The target is a type II toxin-antitoxin system mRNA interferase toxin of the RelE/StbE family, from unclassified Bacteroidota.

Target sequence, possibly a single domain: MFQLVFTNKFKKDVKLLQKRGYDMTVLKNAILLLEENGTLSHSYKSHKLSGDYSGYWEAHLKPDWLMVWKYLEMEHEIWLTRTGTHADLF

Starting nanobody, numbered sequentially along the chain: QVQLVESGGGLVQAGGSLRLSCAASGISENLFYMAWYRQDPGKQRALVARITLGGSANYDDSVKGRFTISRDNAKNTVHLQMNSLKPEDTAVYYCNALSFDLMENYWGQGTQVTVSS

In silico complex, binder last:
Amino acid sequence: MFQLVFTNKFKKDVKLLQKRGYDMTVLKNAILLLEENGTLSHSYKSHKLSGDYSGYWEAHLKPDWLMVWKYLEMEHEIWLTRTGTHADLF
Amino acid sequence: QVQLVESGGGLVQAGGSLRLSCAASGISENLFYMAWYRQDPGKQRALVARITLGGSANYDDSVKGRFTISRDNAKNTVHLQMNSLKPEDTAVYYCNALSFDLMENYWGQGTQVTVSS
């Protein structure tokens, strides 16, 4: 089982979305499911990223609301790295 | 201020039992998960048991069948029932909790468990 880690960049992203009035229960629920299951279901369209983001995973919390994470298997950690719109992240 | 306060450690003979408790204060939400780690001198903390908000528990193989983790979500309290204790269970045991509101992991001060042969 993996321990969740909130990166500094993720924390900044969350604060930005809070200021924009995003519903934080959406994010909290996704984080809880990721912590419980070690992954997210296909309903979140979770998948691996490629290119410059190789090794990262992405899920869609809403059509234009993404969460990005990385597994650190040797440390038994999941690093929550980014969240936000496509424009915020890419 | 978020604080994790452990209790229930002490000295016990091999084959005996202890119940560790950890209470979180200074936060109004349920924590995502709560866990127990232990640390031998000169080593990194190692996970002993973890329980999710939904009640799913996970154990290190060395304690499986002997230790039971449980939580009271209304009180943000986690317990570790340790049965059939062995000298190799001697360690400092740390409570750990993840808080979403503060986006941090929290650690208690540690409680010593000593199992004499």

All structures and binding outcomes here are computed predictions, not measurements.

## Threonine at 29

What happens if we mutate the binder's glutamate 29 to threonine? Glu29 lies in CDR1 and has no lasting contact with the target.

The mutation is predicted to be neutral. Thr29 finds no partner either, and a salt bridge that appears between the binder's Asp101 and the target's Lys28 brings no evident gain.

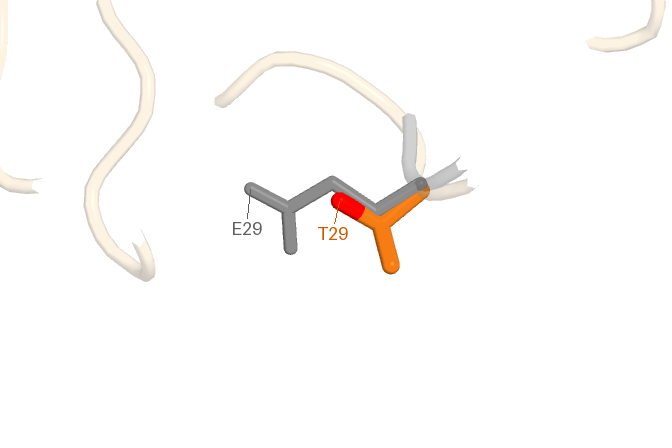
Glutamate 29 to threonine, with the old binder overlaid on the new pose and no target residue near enough to draw; close-ups show old side chains gray, new ones orange and target residues blue. Throughout, dashed lines are the polar contacts of just the one model drawn; the discussion ignores those that don't recur across predictions.

## Glutamine at 105

The binder's Asn105, in CDR3, hydrogen-bonds to the target's Gln3 and Leu4 backbone. Does lengthening it, asparagine 105 to glutamine, matter?

Computed binding holds steady. Gln105 loses the backbone bond but still bonds to Gln3 and rests against it, which may compensate.

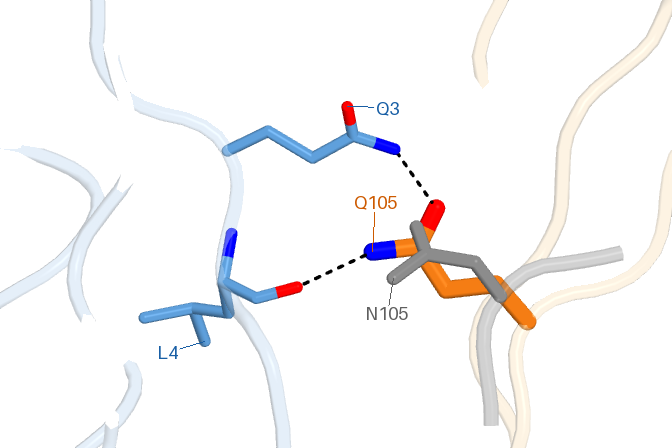
Asparagine 105 to glutamine, with the target's Gln3 and Leu4.

## Serine at 54

In CDR2, the binder's Gly54 only grazes the target's Glu36. What does glycine 54 to serine do?

The design ranks about the same. Ser54 hydrogen-bonds to Glu36, but such a bond may merely replace one to water.

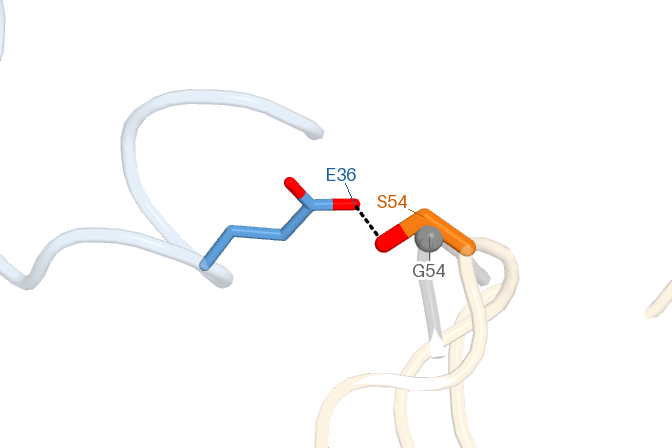
Glycine 54 to serine, with the target's Glu36.

## Glutamine at 50

How about arginine 50 to glutamine? This CDR2 arginine lies against the target's Met1 and Gln3 and hydrogen-bonds to the backbone of its Phe2.

Computed binding goes down, and no reliable pose emerges. The shorter, uncharged glutamine plausibly cannot replace arginine's hold on the start of the target chain.

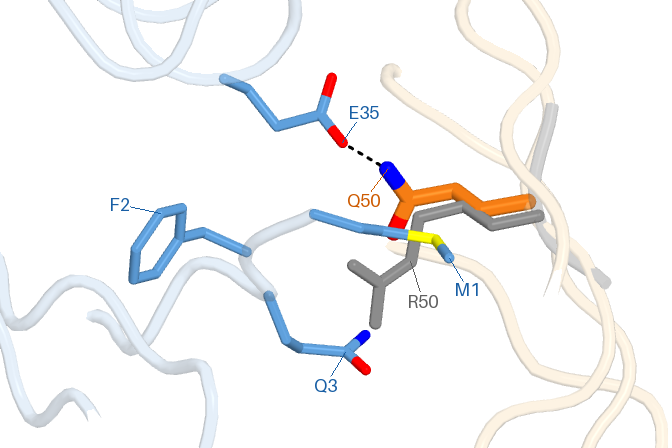
Arginine 50 to glutamine, with the target's Met1, Phe2, Gln3 and Glu35.

## Glutamine at 29

Does it matter if the binder's unpartnered Glu29 loses its charge but keeps its shape, glutamate 29 to glutamine?

The ranking hardly moves. Like threonine, glutamine stays free of the target, so this position seems tolerant in the starting design.

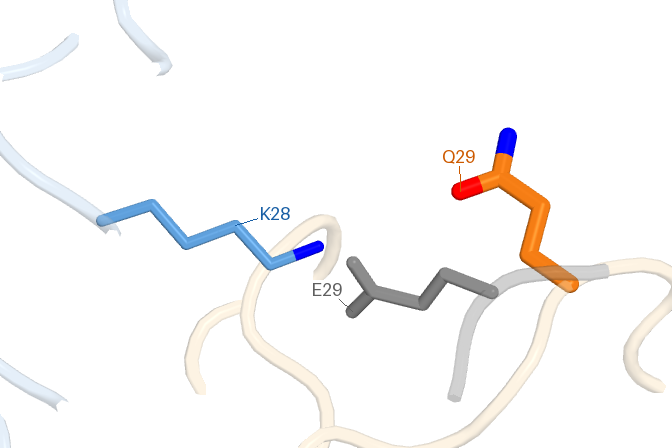
Glutamate 29 to glutamine, with the target's Lys28.

## Tyrosine at 50

Can a ring take over the binder's contacts with the target's Met1, Phe2 and Gln3? The mutation is arginine 50 to tyrosine.

This design ranks worse, and its placement is uncertain. Since neither tyrosine nor glutamine substitutes, arginine's flexible reach and positive charge probably matter, and the starting design remains the best so far.

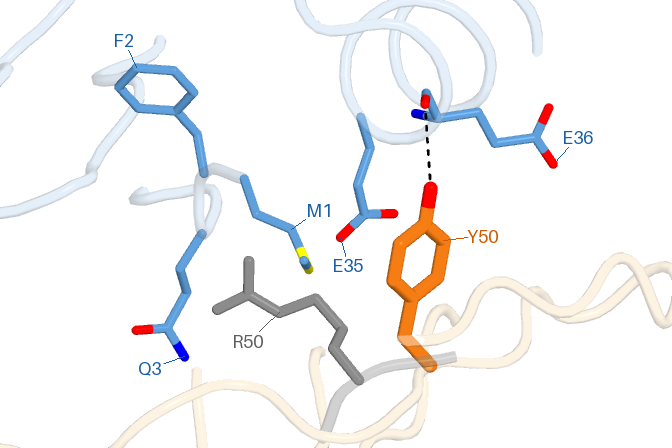
Arginine 50 to tyrosine, with the target's Met1, Phe2, Gln3, Glu35 and Glu36.

## Leucine at 32

The binder's Phe32, in CDR1, rests on Lys28, Ile31 and Leu32 of a target helix. What follows from phenylalanine 32 to leucine?

Computed binding goes up, making this the best design so far. The new leucine touches the target's Phe6 and Leu32. A smaller, branched side chain may settle into this hydrophobic surface more easily than a rigid ring.

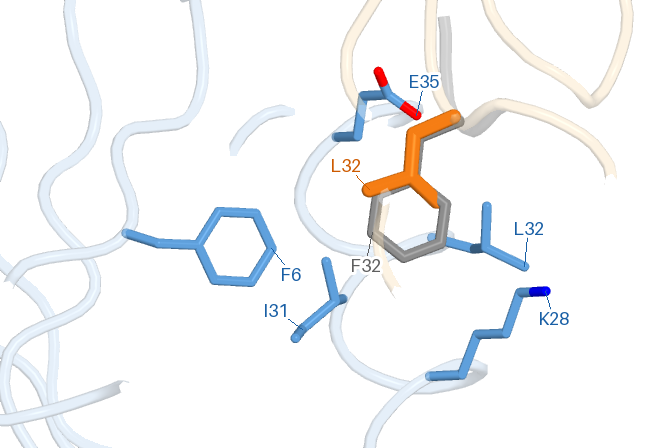
Phenylalanine 32 to leucine, with the target's Phe6, Lys28, Ile31, Leu32 and Glu35.

## Glutamine at 103

With leucine 32 carried forward, what about methionine 103 to glutamine? This CDR3 methionine nestles against the target's Phe6, Lys11 and Val14, and its backbone hydrogen-bonds to Lys11.

The mutation is predicted to be strongly deleterious, leaving no trustworthy pose. Glutamine is similar in length, so the likely trouble is a polar amide on a greasy patch.

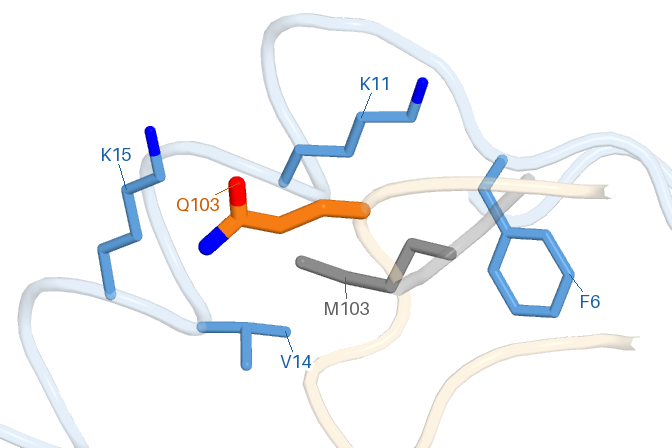
Methionine 103 to glutamine, with the target's Phe6, Lys11, Val14 and Lys15.

## Arginine at 54

The binder's Gly54 still just brushes the target's Glu36. How does a long, positive side chain fare, glycine 54 to arginine?

It ranks better and becomes the best design so far. Arg54 reaches the target's Leu32, adding packing that glycine cannot offer.

Shifts nearby may contribute. The binder's Arg50 gains a salt bridge to the target's Glu35, its Tyr33 moves a hydrogen bond from Gln3 to the Leu4 backbone, and its Leu32 trades Phe6 for Lys28. A salt bridge from the binder's Glu29 to Lys28, present in the leucine 32 design, disappears.

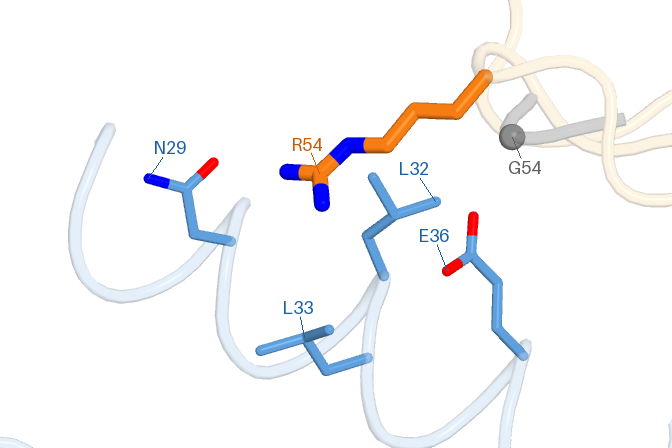
Glycine 54 to arginine, with the target's Asn29, Leu32, Leu33 and Glu36.

## Arginine at 99

Building on leucine 32 and arginine 54, what do we get from serine 99 to arginine? Ser99, in CDR3, makes only glancing contact with the target's Phe6.

Computed binding falls sharply, and the pose is unreliable. With no dependable contacts to read, we can only suspect that a bulky, charged residue disturbs the loop between the binder's Leu98 and Phe100, both of which press on the target.

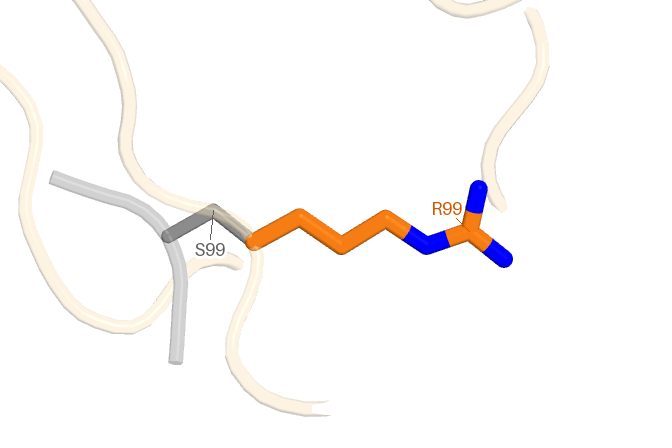
Serine 99 to arginine, with no target residue near enough to draw.

## Tyrosine at 96

At the base of CDR3, the binder's Asn96 scarcely meets the target's Gln3. What would you expect from asparagine 96 to tyrosine?

The design ranks far worse. Tyr96 lies against Gln3 and hydrogen-bonds to it, and the binder's Arg50 gains a bond to the target's Glu35 backbone. But the binder's Asn105 loses its hold on both Gln3 and Leu4, suggesting that the ring crowds out an established partner.

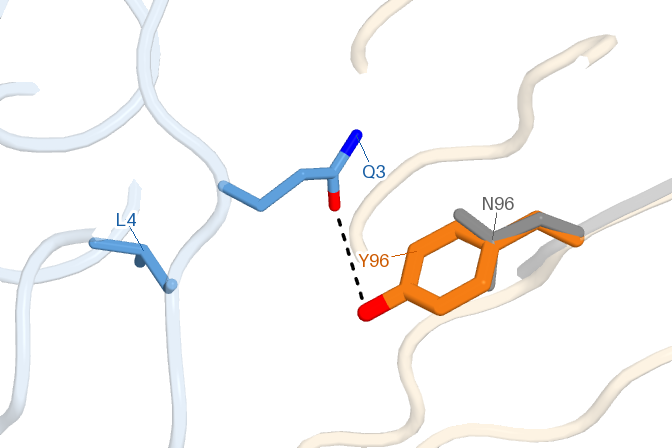
Asparagine 96 to tyrosine, with the target's Gln3 and Leu4.

## Tryptophan at 100

The binder's Phe100, in CDR3, sits among the target's Met24, Leu27, Lys28 and Ile31. How does this site respond to phenylalanine 100 to tryptophan?

The prediction is deleterious. Trp100 exchanges Met24 for Phe6 and keeps the other partners, while the binder's Asn30 gains a hydrogen bond to Lys28. The larger ring may fit less snugly, though the contacts alone do not explain the loss.

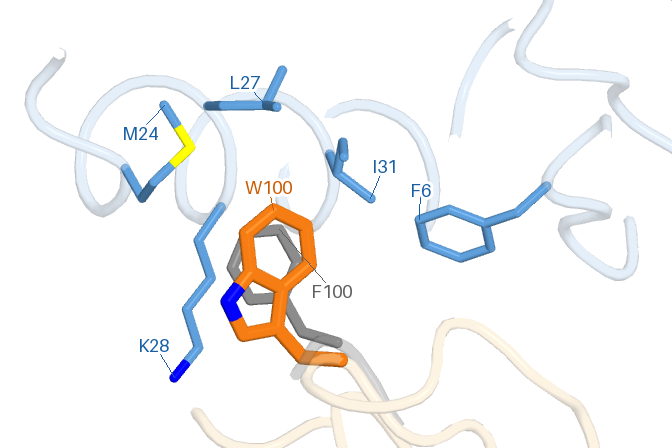
Phenylalanine 100 to tryptophan, with the target's Phe6, Met24, Leu27, Lys28 and Ile31.

## Tryptophan at 33

And tyrosine 33 to tryptophan, in CDR1? The binder's Tyr33 hydrogen-bonds to the target's Leu4 backbone and leans on its Glu35.

Computed binding drops a long way. Trp33 touches Gln3 and Glu35 and makes a backbone hydrogen bond with Glu35, but the Leu4 bond is gone. Despite new contacts elsewhere, the binder's Thr52, Arg54 and Leu98 all lose packing. The bulkier ring, lacking a hydroxyl, probably unsettles its neighbors.

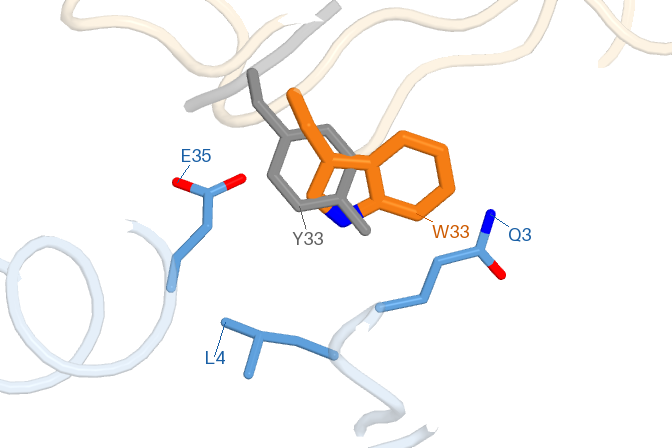
Tyrosine 33 to tryptophan, with the target's Gln3, Leu4 and Glu35.

## Isoleucine at 54

The binder's Arg54 lies against the target's Leu32. What if we make it purely hydrophobic, arginine 54 to isoleucine?

This one ranks worse. Ile54 misses Leu32 and only skims the target's Glu36, to which the binder's Ser56 now bonds while Thr52 lets go. Isoleucine seems too short for the job.

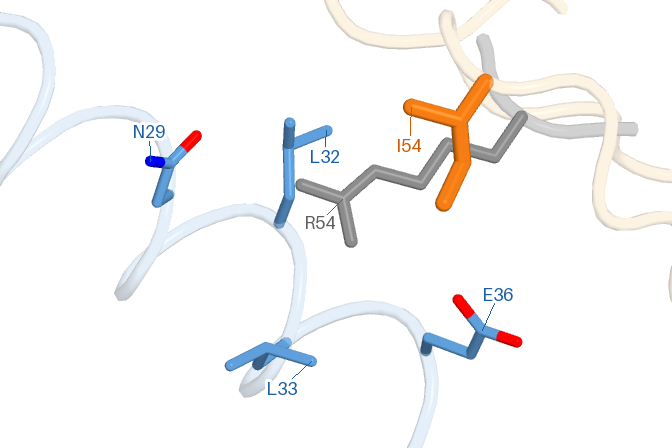
Arginine 54 to isoleucine, with the target's Asn29, Leu32, Leu33 and Glu36.

## Lysine at 52

In CDR2, the binder's Thr52 touches and hydrogen-bonds to the target's Glu36. What does a positive charge do here, threonine 52 to lysine?

Computed binding declines. Lys52 contacts the target's Glu35 and Glu36 and forms a salt bridge with Glu35, but the hydrogen bond to Glu36 is lost, and the binder's Arg54 leaves the target's Leu32. The new charge pair apparently does not repay that disruption.

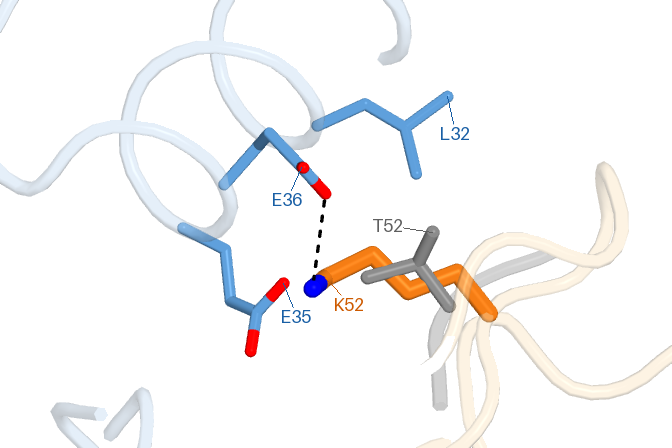
Threonine 52 to lysine, with the target's Leu32, Glu35 and Glu36.

## Lysine at 54

Are the two basic residues interchangeable where the binder's Arg54 meets the target's Leu32? The mutation is arginine 54 to lysine.

The swap is predicted to be deleterious. Lys54 misses Leu32 and hardly reaches Glu36, and the binder's Tyr33 loses its bond to the target's Leu4. Charge alone seems insufficient: of the residues tried here, only arginine, with its long reach and flat tip, covers Leu32.

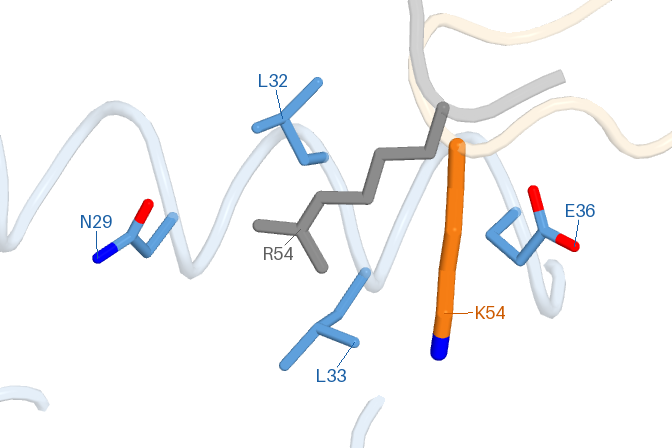
Arginine 54 to lysine, with the target's Asn29, Leu32, Leu33 and Glu36.

## Serine at 52

The binder's Thr52 still rests on the target's Glu36 and bonds to it. What is the effect of removing a methyl group, threonine 52 to serine?

Computed binding rises, and serine joins leucine 32 and arginine 54 in the best design so far. Ser52 keeps both interactions, and the binder's Glu29 regains its salt bridge to the target's Lys28. A smaller hydroxyl residue may ease the fit, but the local contacts show no clear cause.

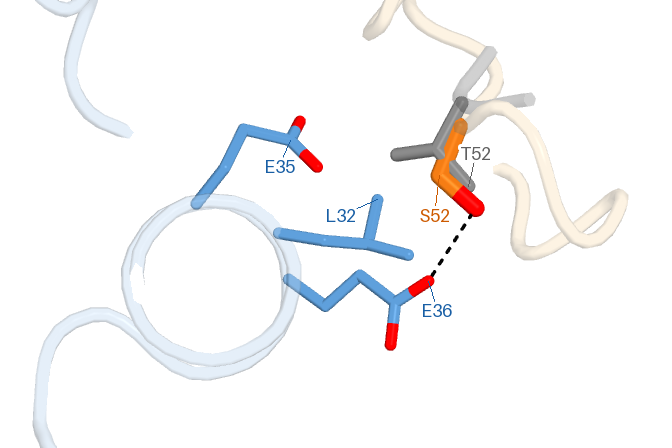
Threonine 52 to serine, with the target's Leu32, Glu35 and Glu36.

## Proline at 98

The binder's Leu98, in CDR3, covers the target's Leu4 and Phe6. How does leucine 98 to proline turn out?

It ranks much worse. Pro98 keeps Phe6 but loses Leu4, and the binder's Arg50 no longer rests on Glu35, although its Met103 gains contacts with the target's Phe10 and Lys11. Proline probably covers too little of this hydrophobic patch and may distort the loop.

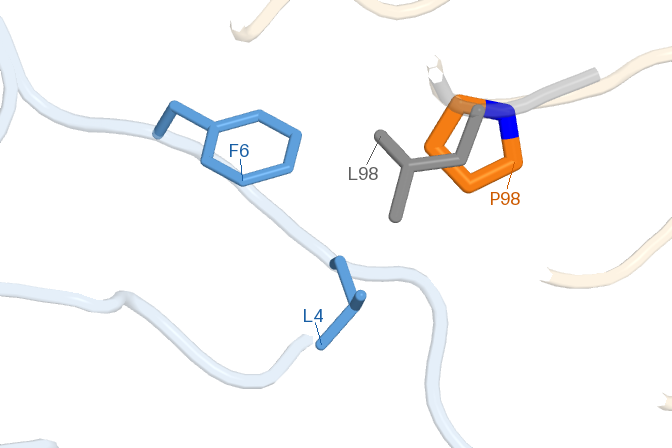
Leucine 98 to proline, with the target's Leu4 and Phe6.

## Tyrosine at 32

The binder's Leu32 now sits against the target's Lys28 and Leu32. What comes of leucine 32 to tyrosine?

Computed binding goes down steeply, with no convincing pose. Both aromatic residues rank below leucine here, suggesting limited room, and tyrosine's hydroxyl may also suit the hydrophobic surface poorly.

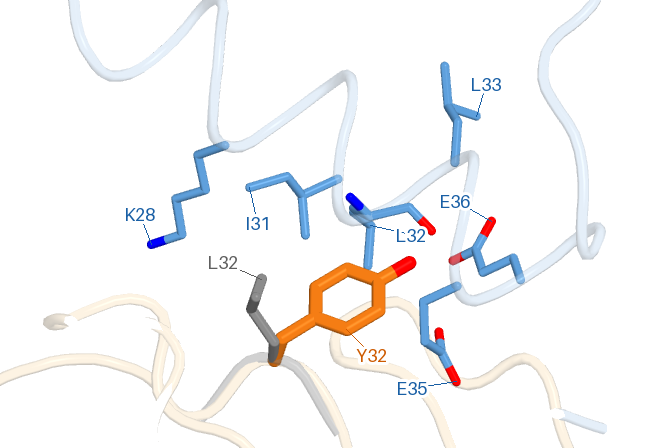
Leucine 32 to tyrosine, overlaid on the earlier design's pose, with the target's Lys28, Ile31, Leu32, Leu33, Glu35 and Glu36.

## What this target wants

The best design overall combines phenylalanine 32 to leucine, glycine 54 to arginine and threonine 52 to serine. It ranks far better than the start, with a confidently predicted interface.

Its sequence: QVQLVESGGGLVQAGGSLRLSCAASGISENLLYMAWYRQDPGKQRALVARISLRGSANYDDSVKGRFTISRDNAKNTVHLQMNSLKPEDTAVYYCNALSFDLMENYWGQGTQVTVSS

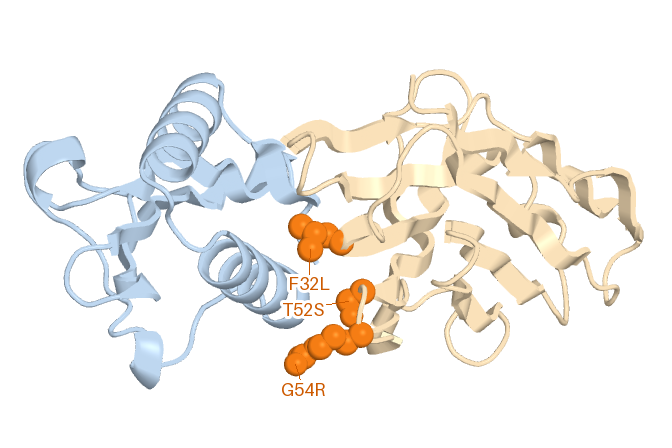
The whole final complex, with the target pale blue, the binder pale orange and the mutated side chains as orange spheres.

The predictions favor well-fitted hydrophobic side chains over the target's nonpolar face. The binder's Leu98 covers Leu4 and Phe6, its Phe100 meets Met24, Leu27, Lys28 and Ile31, its Met103 meets Phe6, Lys11 and Val14, and its Leu32 rests on the target's Lys28 and Leu32.

Near the target's acidic Glu35 and Glu36, they favor arginine at binder positions 50 and 54, with a small hydroxyl at 52. In the final model, Arg50 pairs with Glu35 and holds Met1 and the Phe2 backbone, while Arg54 pairs with Glu36 and covers the target's Leu32. The binder's Tyr33 and Asn105 hydrogen-bond to the target's Leu4 backbone, and its Glu104, never varied, forms a salt bridge with Lys11.

The predictions disfavor bulkier rings at binder positions 32, 33, 96 and 100, glutamine at 103, proline at 98, arginine at 99, lysine at 52, and the replacements tried for either arginine. Here an added hydrogen bond or salt bridge is no guarantee of better computed binding, especially when it costs the neighbors their contacts.